The starting design was a 77-residue helical minibinder modelled against an (S)-ureidoglycine aminohydrolase cupin domain-containing protein. Its third helix lay across the target's strands, while its first leaned on neighbouring loops.

Target: MAHFVRFDREDLPPPEMSAPSPEKVLAGDPRFTLWTLDADMDETRFAGYWASTPGTWRVSYDEWEYCTLVEGHAIVKEDGKEAVHLHPGDHFIFRPGYTGQWQVVEPVLKTFVVIMSAR

Starting binder: GLSFPEAMDRLGEVADEAVRRLAAGEPAERLAREVLEAKERILAAMEPSWNDDDSIYMRPVVRYLARKIAEELRRLQ

Predicted complex (target, then binder):
């Protein structure tokens, strides 16, 4: 088993397609593409790429997630807070308990690392 | 239906049994195929989710790990 994993956009596994639950969609028809590049057997950590087409939807996060935006333009707005614009090169974290919305203005690509609470 | 932790427990049991059967001499290719078939049953038993946590990440993690288990079985033969 290799112990080094490079995120390489030219050598990705087959993607998994999804979308937000219809009741969470506020605007547009956002479509997600997910590439899982690493996960552990204890299901506490996983990482990869995520992409979305334009749209706006509500989110609720129970996990800790570190992200980098690689392409596109998004606006994240935590409930009760001012909206934040995200551009390529930005790094950001969602902490457990986050509620708010994503708005994808230009199709985005981000990296993610998710850490879940221990079982 | 199964929660994500329950699905992962079920996958772990499948992996442990496949390793025991490999050690007992069963062919790795058959065992790898059976792991992938068991993964489909696990996914089918998981509860539907309408939030980002369950539908966007967790089913793909189950698929990723089942594939890695199958690959490891083939490597060990």
């Amino acid at each position: 088993m290799a112990h080094f994993v490079r995120f390489d956009r030219e050598d990705l596994p087959p993607p998994e397609m999804s979308a937000p639950s219809p009741e969470k969609v506020l605007a547009g028809d956002p479509r997600f593409t997910l590439w899982t590049l690493d996960a552990d057997m204890d299901e506490t950590r996983f990482a990869g790429y995520w992409a979305s087409t334009p749209g706006t939807w509500r989110v609720s996060y129970d996990e800790w997630e570190y992200c980098t935006l690689v392409e596109g333009h998004a606006i994240v707005k935590e409930d009760g807070k001012e909206a934040v614009h995200l551009h390529p090169g930005d790094h950001f974290i969602f902490r457990p308990g986050y509620t708010g919305q994503w708005q994808v203005v230009e199709p985005v690509l981000k990296t993610f690392v998710v850490i879940m609470s221990a079982r | 239906g199964l929660s994500f932790p329950e699905a992962m427990d079920r996958l772990g049991e499948v992996a442990d049994e496949a390793v025991r059967r490999l050690a007992a001499g069963e062919p790795a290719e058959r065992l790898a195929r059976e792991v992938l078939e068991a993964k489909e049953r696990i996914l089918a038993a998981m509860e539907p989710s309408w939030n980002d946590d369950d539908s966007i990440y967790m089913r793909p993690v189950v698929r990723y790990l089942a594939r890695k288990i199958a690959e490891e079985l083939r490597r060990l033969q």

The binder's Tyr57 sat among mostly hydrophobic side chains, and its Asp9 and Arg63 formed salt bridges with the target's Arg119 and Glu16, respectively. All structures and outcomes here were computed, and none was checked by experiment.

## Mutant 1: Pro5 and Tyr57

Alanine went in place of Pro5, which touched target Arg119, and glutamate in place of Tyr57, which nestled against target Leu34, Phe46, Phe112 and Val114 and hydrogen-bonded to Glu65. The mutant was predicted to bind worse. Ala5 made no lasting contact, and Glu57 only grazed target Leu34. A carboxylate probably suited this greasy, partly acidic site poorly, though either substitution could have contributed.

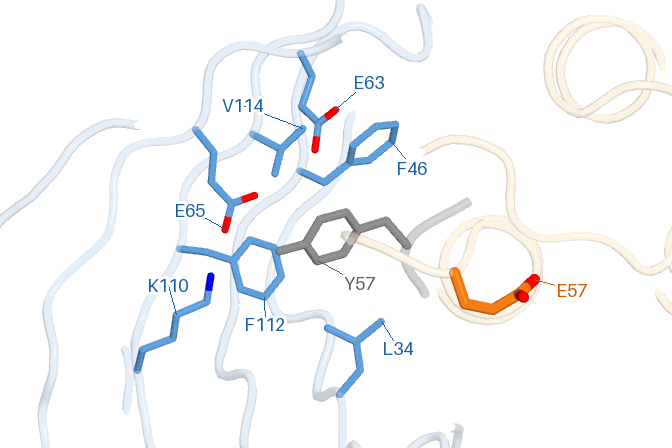
Glutamate (orange) in place of Tyr57 (gray), with target residues including Leu34, Phe46 and Glu65 in blue. Throughout, dashed lines are the polar contacts of just the one model drawn; the text goes by what most predictions agree on, which may be fewer bonds.

## Mutant 2: Asp52

Asparagine was tried in place of Asp52, a loop residue that brushed target Lys24. Predicted binding was essentially unchanged, and the parent sequence stayed. Asn52 found no stable partner.

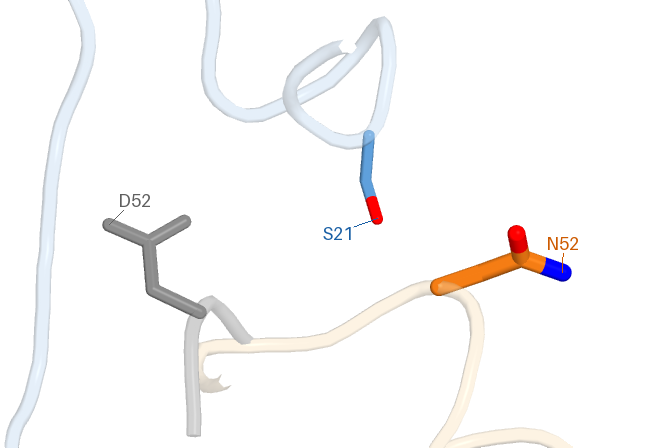
Asparagine in place of Asp52, near target Ser21.

## Mutant 3: Asp54 and Met58

This mutant had asparagine in place of Asp54, which lacked a steady contact, and phenylalanine in place of Met58, which rested on target Met116. It was predicted to bind better and became the parent sequence. Asn54 met target Tyr61 and hydrogen-bonded to the backbone of Asp62 and Glu63, while Phe58 reached target Phe46 as well as Met116. Shedding a charge beside an acidic loop may have helped, as may the added aromatic packing.

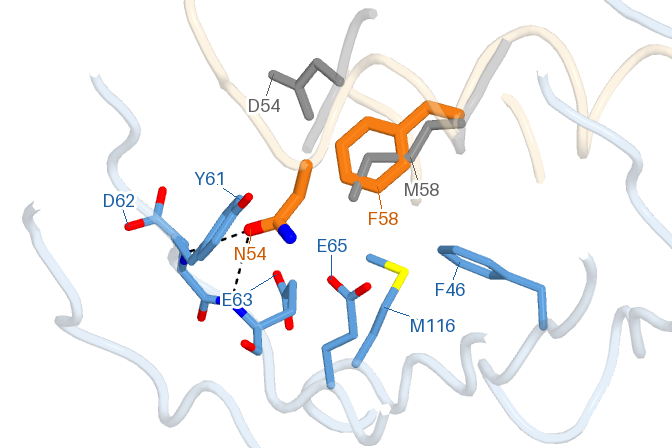
Asparagine and phenylalanine in place of Asp54 and Met58, with target Phe46, Asp62, Glu63 and Met116.

## Mutant 4: Asp53 and Leu65

Tyrosine went in place of Asp53, which paired with target Lys24 and hydrogen-bonded to the Ser60 backbone, and tryptophan in place of Leu65, which lay against target Ala39 and Met41. The result was far inferior by the score. The binder could not be placed reliably, perhaps because one or both rings were too bulky.

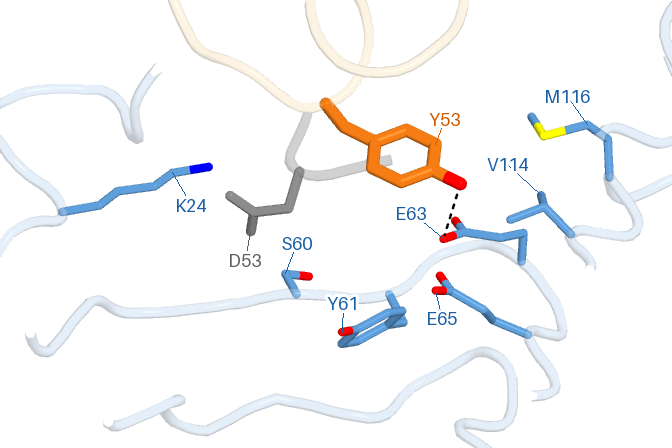
Tyrosine in place of Asp53, with target Lys24, Ser60 and Tyr61.

## Mutant 5: Arg30

Glutamate in place of Arg30 reversed a charge on the second helix, at a position with no steady target contact. This was superior by the score and was carried forward. Glu30 did not engage the target either, so the contacts left the gain unexplained.

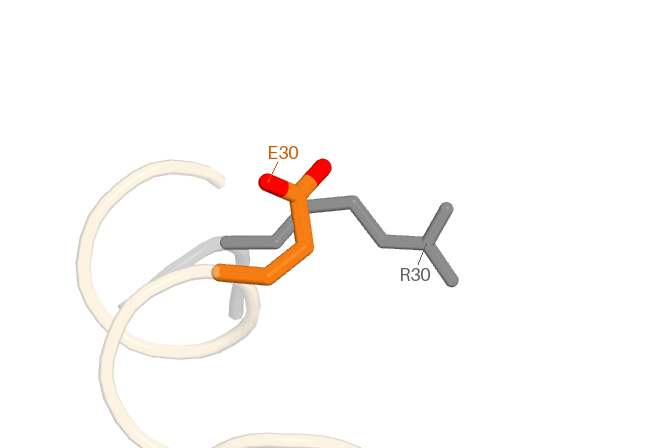
Glutamate in place of Arg30, with no target residue close enough to show.

## Mutant 6: Asp53 and Pro60

Leucine in place of Asp53, the partner of target Lys24, came with histidine in place of Pro60, which sat on target Glu16 and Leu34. The mutant was predicted to bind far worse. The binder shifted, with Leu53 against target Leu34 and Trp50 and His60 hydrogen-bonded to target Glu16. Losing a polar anchor may have let it slide.

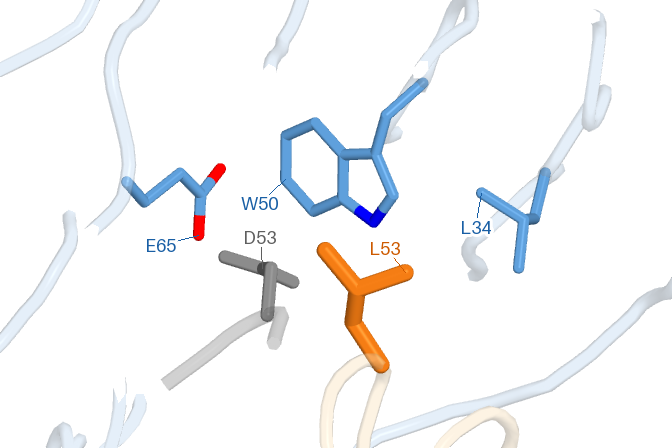
Leucine in place of Asp53, with target Leu34, Trp50 and Glu65.

## Mutant 7: Asn54

Tyrosine went in place of Asn54, which hydrogen-bonded to the backbone of target Asp62 and Glu63. It proved inferior by the score. Tyr54 reached target Val114 but kept only the bond to Glu63, and the binder's Tyr57 stopped packing against target Glu65. A compact amide apparently fitted better than a ring.

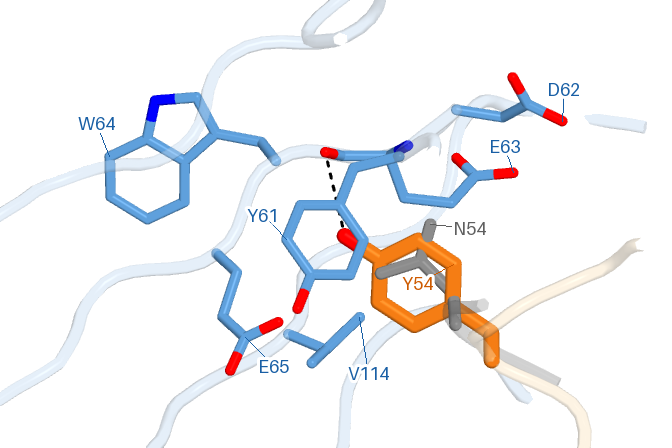
Tyrosine in place of Asn54, with target Asp62, Glu63 and Val114.

## Mutant 8: Phe4 and Asp53

Tryptophan in place of Phe4, which touched target Phe46 and Met116, accompanied threonine in place of Asp53, which held target Lys24 and Ser60. Predicted binding was much worse. Trp4 met target Thr44 and Phe46, Thr53 touched only target Glu63, and the binder's Asn54 lost its backbone bonds. That disrupted network was a plausible cause, though Trp4 may have contributed.

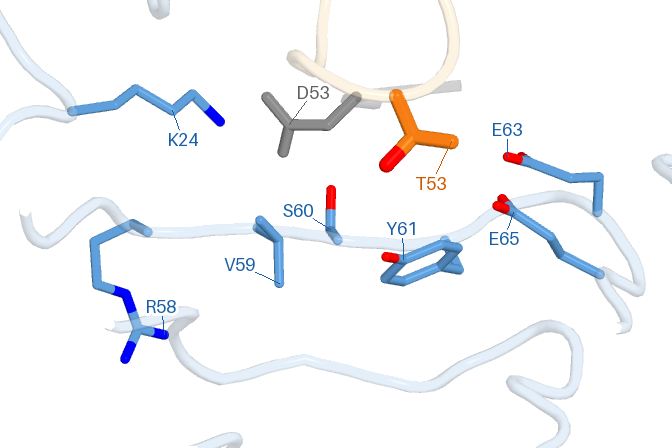
Threonine in place of Asp53, with target Lys24, Ser60 and Glu63.

## Mutant 9: Ile56

Threonine was put in place of Ile56, which leaned on target Phe32. The mutant was predicted to bind worse. Thr56 still touched that ring, but the binder's Asn54 lost both bonds to the target backbone. The larger, nonpolar isoleucine may have steadied this end of the helix.

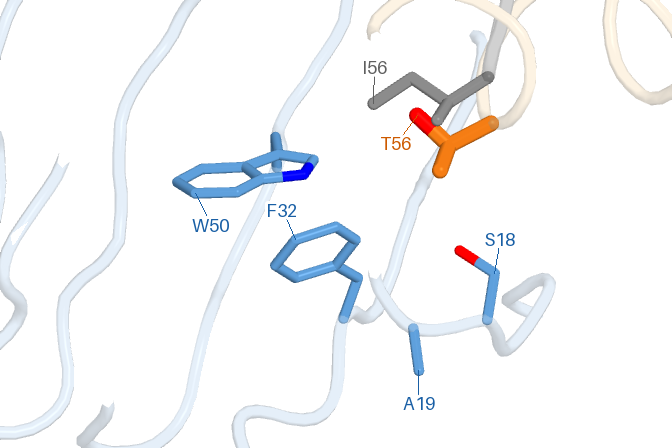
Threonine in place of Ile56, with target Phe32 and Trp50.

## Mutant 10: Phe58 and Leu65

Isoleucine went in place of Phe58, which covered target Phe46 and Met116, and methionine in place of Leu65, beside target Ala39 and Met41. By the score, this was far inferior. Met65 kept the old contacts and added target Asp40, whereas Ile58 scarcely reached its partners. Lost aromatic packing seemed the likelier cause, although neither substitution was tested alone.

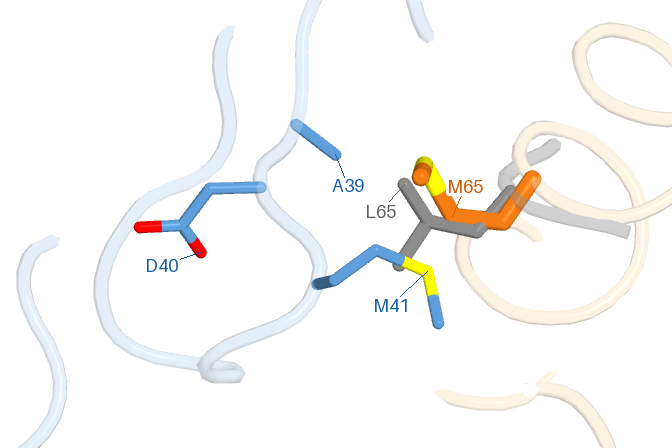
Methionine in place of Leu65, with target Ala39, Asp40 and Met41.

## Mutant 11: Asp53 and Leu65

This mutant combined leucine in place of Asp53, which bonded to target Lys24 and Ser60, with isoleucine in place of Leu65, against target Ala39 and Met41. It was predicted to bind much worse. Ile65 preserved its packing, but Leu53 merely skimmed target Ser60 and the binder's Asn54 lost its backbone bonds, suggesting trouble at position 53.

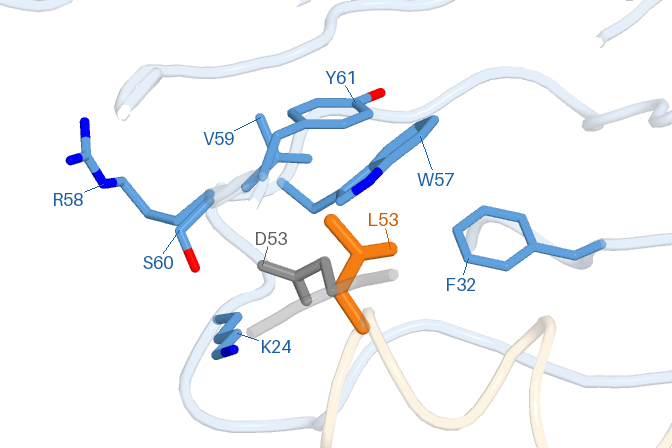
Leucine in place of Asp53, with target Lys24, Val59 and Ser60.

## Mutant 12: Asp53

Leucine in place of Asp53 was next tried alone, again replacing the partner of target Lys24 and Ser60. It was far inferior by the score, so this substitution sufficed for a large loss. Leu53 touched only target Glu63, and the binder's Asn54 let go of target Tyr61 and Asp62. Leucine is branched like aspartate, but its side chain cannot form salt bridges or hydrogen bonds, which probably explained the drop.

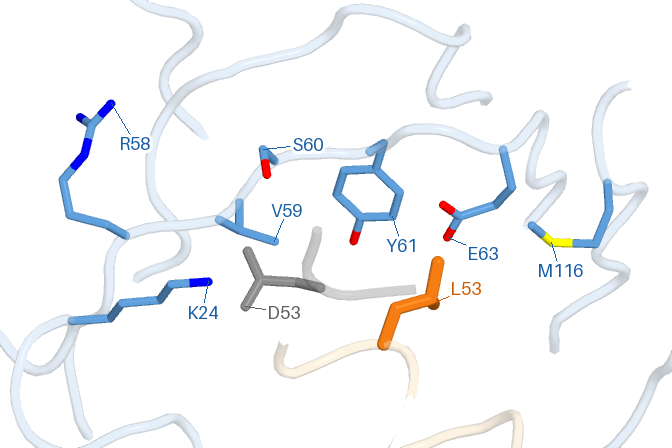
Leucine in place of Asp53, with target Lys24, Tyr61 and Glu63.

## Mutant 13: Leu11 and Tyr64

Methionine went in place of Leu11, which touched target Met41, and isoleucine in place of Tyr64, which lay along target Thr36 to Ala39. The pair was predicted to bind far worse. No dependable binding arrangement emerged, so losing the broad tyrosine ring was only a possible explanation.

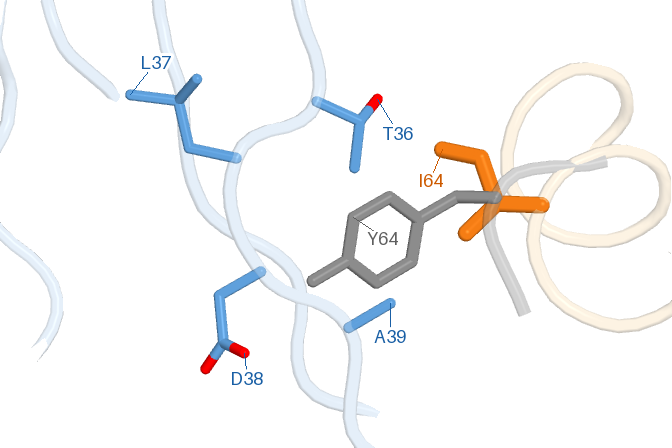
Isoleucine in place of Tyr64, with target Thr36 to Ala39.

## Mutant 14: Asn54 and Arg63

Histidine in place of Asn54, which gripped the backbone of target Asp62 and Glu63, came with glutamine in place of Arg63, the salt-bridge partner of target Glu16. The mutant was markedly inferior by the score. His54 bonded to the backbone of target Ser60 instead, and Gln63 touched target Glu16 without the charge pairing. Either loss could have mattered.

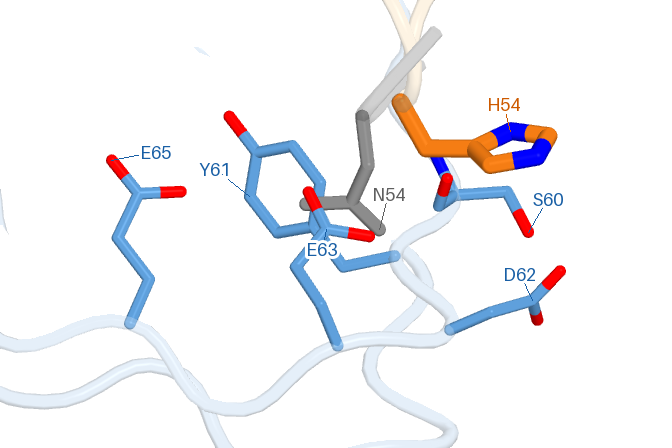
Histidine in place of Asn54, with target Ser60, Asp62 and Glu63.

## Mutant 15: Gly12 and Leu65

Valine went in place of Gly12, which grazed target Met41, and arginine in place of Leu65, which rested on target Ala39 and Met41. Predicted binding was far worse. Val12 held no contact, Arg65 hydrogen-bonded to the backbone of target Ala39 and Asp40, and binder positions 11 and 65 both lost target Met41. The new bonds probably could not repay the lost hydrophobic packing.

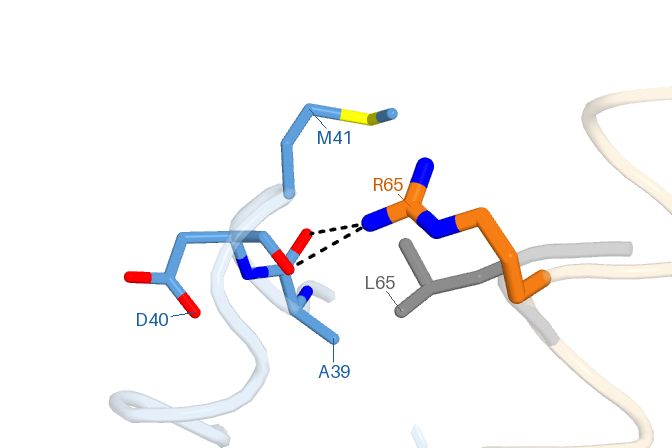
Arginine in place of Leu65, with target Ala39, Asp40 and Met41.

## Mutant 16: Tyr64

Histidine was tried in place of Tyr64, which spanned target Thr36 to Ala39 and hydrogen-bonded to the Leu37 backbone. This mutant was predicted to bind much worse. His64 engaged only target Thr36, suggesting that the smaller ring could not cover the stretch.

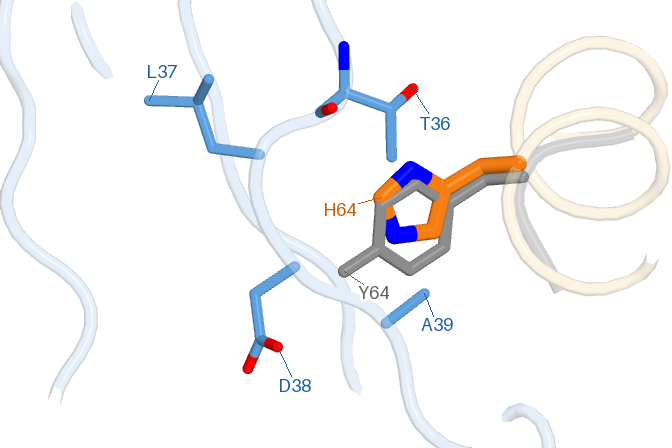
Histidine in place of Tyr64, with target Thr36 to Ala39.

## Mutant 17: Leu36 and Asp52

Glutamate went in place of Leu36 and asparagine in place of Asp52, neither of which steadily touched the target in the parent sequence. The mutant was superior by the score, and both substitutions were kept. Glu36 stayed out of contact, while Asn52 hydrogen-bonded to target Glu63 and the Asp62 backbone. The binder's Asn51 and Asn54 also gained bonds to target Ser60 and Glu65, respectively. Asn52 had been neutral in mutant 2, so it may have needed the intervening substitutions, or Glu36 may have contributed.

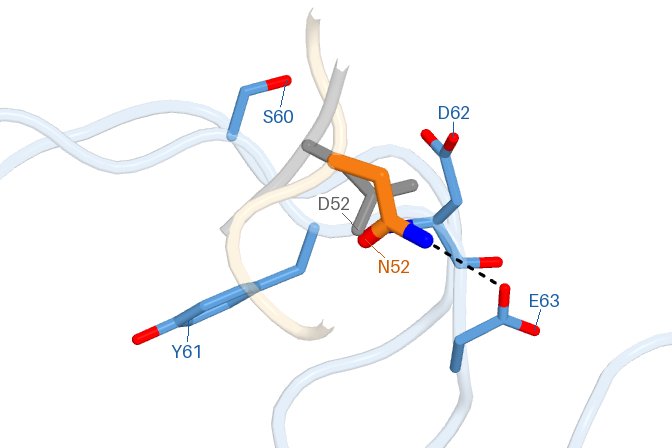
Asparagine in place of Asp52, with target Ser60 to Glu63.

## Mutant 18: Pro5 and Asn52

Aspartate in place of Pro5, which touched and hydrogen-bonded to target Arg119, joined histidine in place of Asn52, which held target Asp62 and Glu63. The result was far inferior by the score. Asp5 kept only the packing, His52 just brushed target Ser21 and Asp62, and the binder's Asn51 and Asp53 each lost a backbone bond to target Ser60. Histidine may have unsettled the loop.

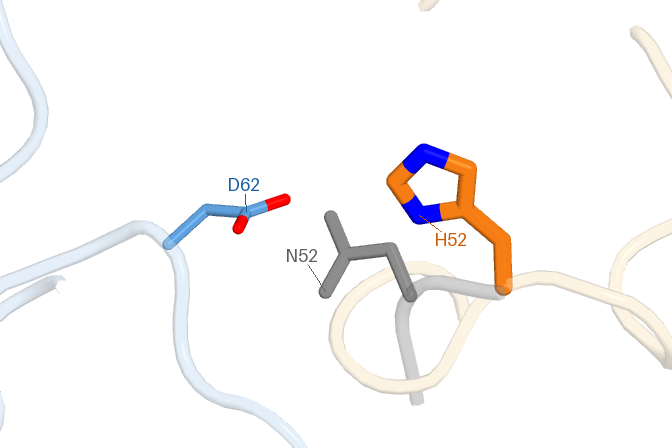
Histidine in place of Asn52, near target Asp62.

## Mutant 19: Asn51 and Arg67

Tyrosines went in place of Asn51, whose backbone bonded to target Ser60, and Arg67, which hardly reached target Pro13. The mutant was predicted to bind far worse. The Tyr51 backbone bonded to target Ser21 instead, Tyr67 found no partner, and the binder's Asn52 lost its contacts. A rearranged binder loop was a likely reason.

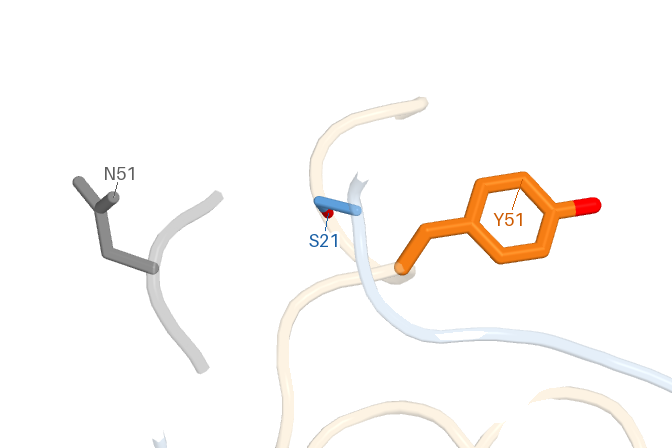
Tyrosine in place of Asn51, near target Ser21.

## What the predictions favored

The best design was mutant 17, predicted to bind far better than the start, with a confidently modelled interface. It carried the new residues Glu30, Glu36, Asn52, Asn54 and Phe58.

Final binder: GLSFPEAMDRLGEVADEAVRRLAAGEPAEELAREVEEAKERILAAMEPSWNNDNSIYFRPVVRYLARKIAEELRRLQ

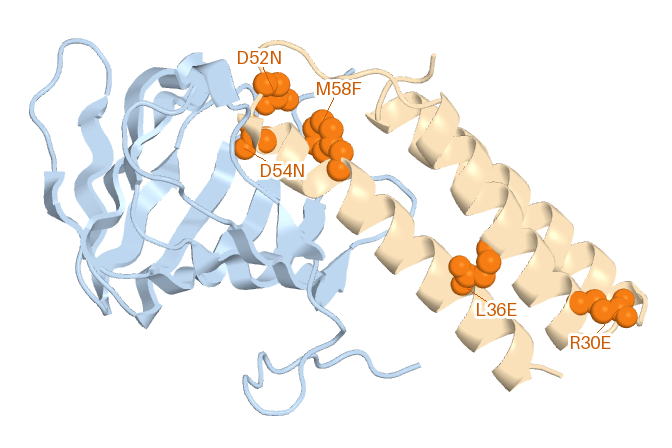
The final complex, with the target pale blue, the binder pale orange and side chains that differ from the start as orange spheres.

The predictions favored small polar side chains where the binder's loop entered its third helix. Asp53 anchored this region to target Lys24 and Ser60, and every mutant that replaced it fared far worse. Neutral asparagines at binder positions 52 and 54 suited the target's acidic Asp62 and Glu63.

Along the helix, the models favored Ile56 against target Phe32, Tyr57 and Phe58 around target Phe46, and Tyr64 along target Thr36 to Ala39. The binder's Arg63 paired with target Glu16, and its Leu65 covered target Met41. Single substitutions supported the choices at binder positions 53, 54, 56 and 64, while the other interface preferences rested on paired substitutions and contacts.

The predictions argued against rings at binder positions 51 to 54, smaller side chains at 56, 58 and 64, and charges at the largely hydrophobic contacts of 57 and 65. Overall, they favored a compact hydrogen-bonding turn followed by a broad aromatic face.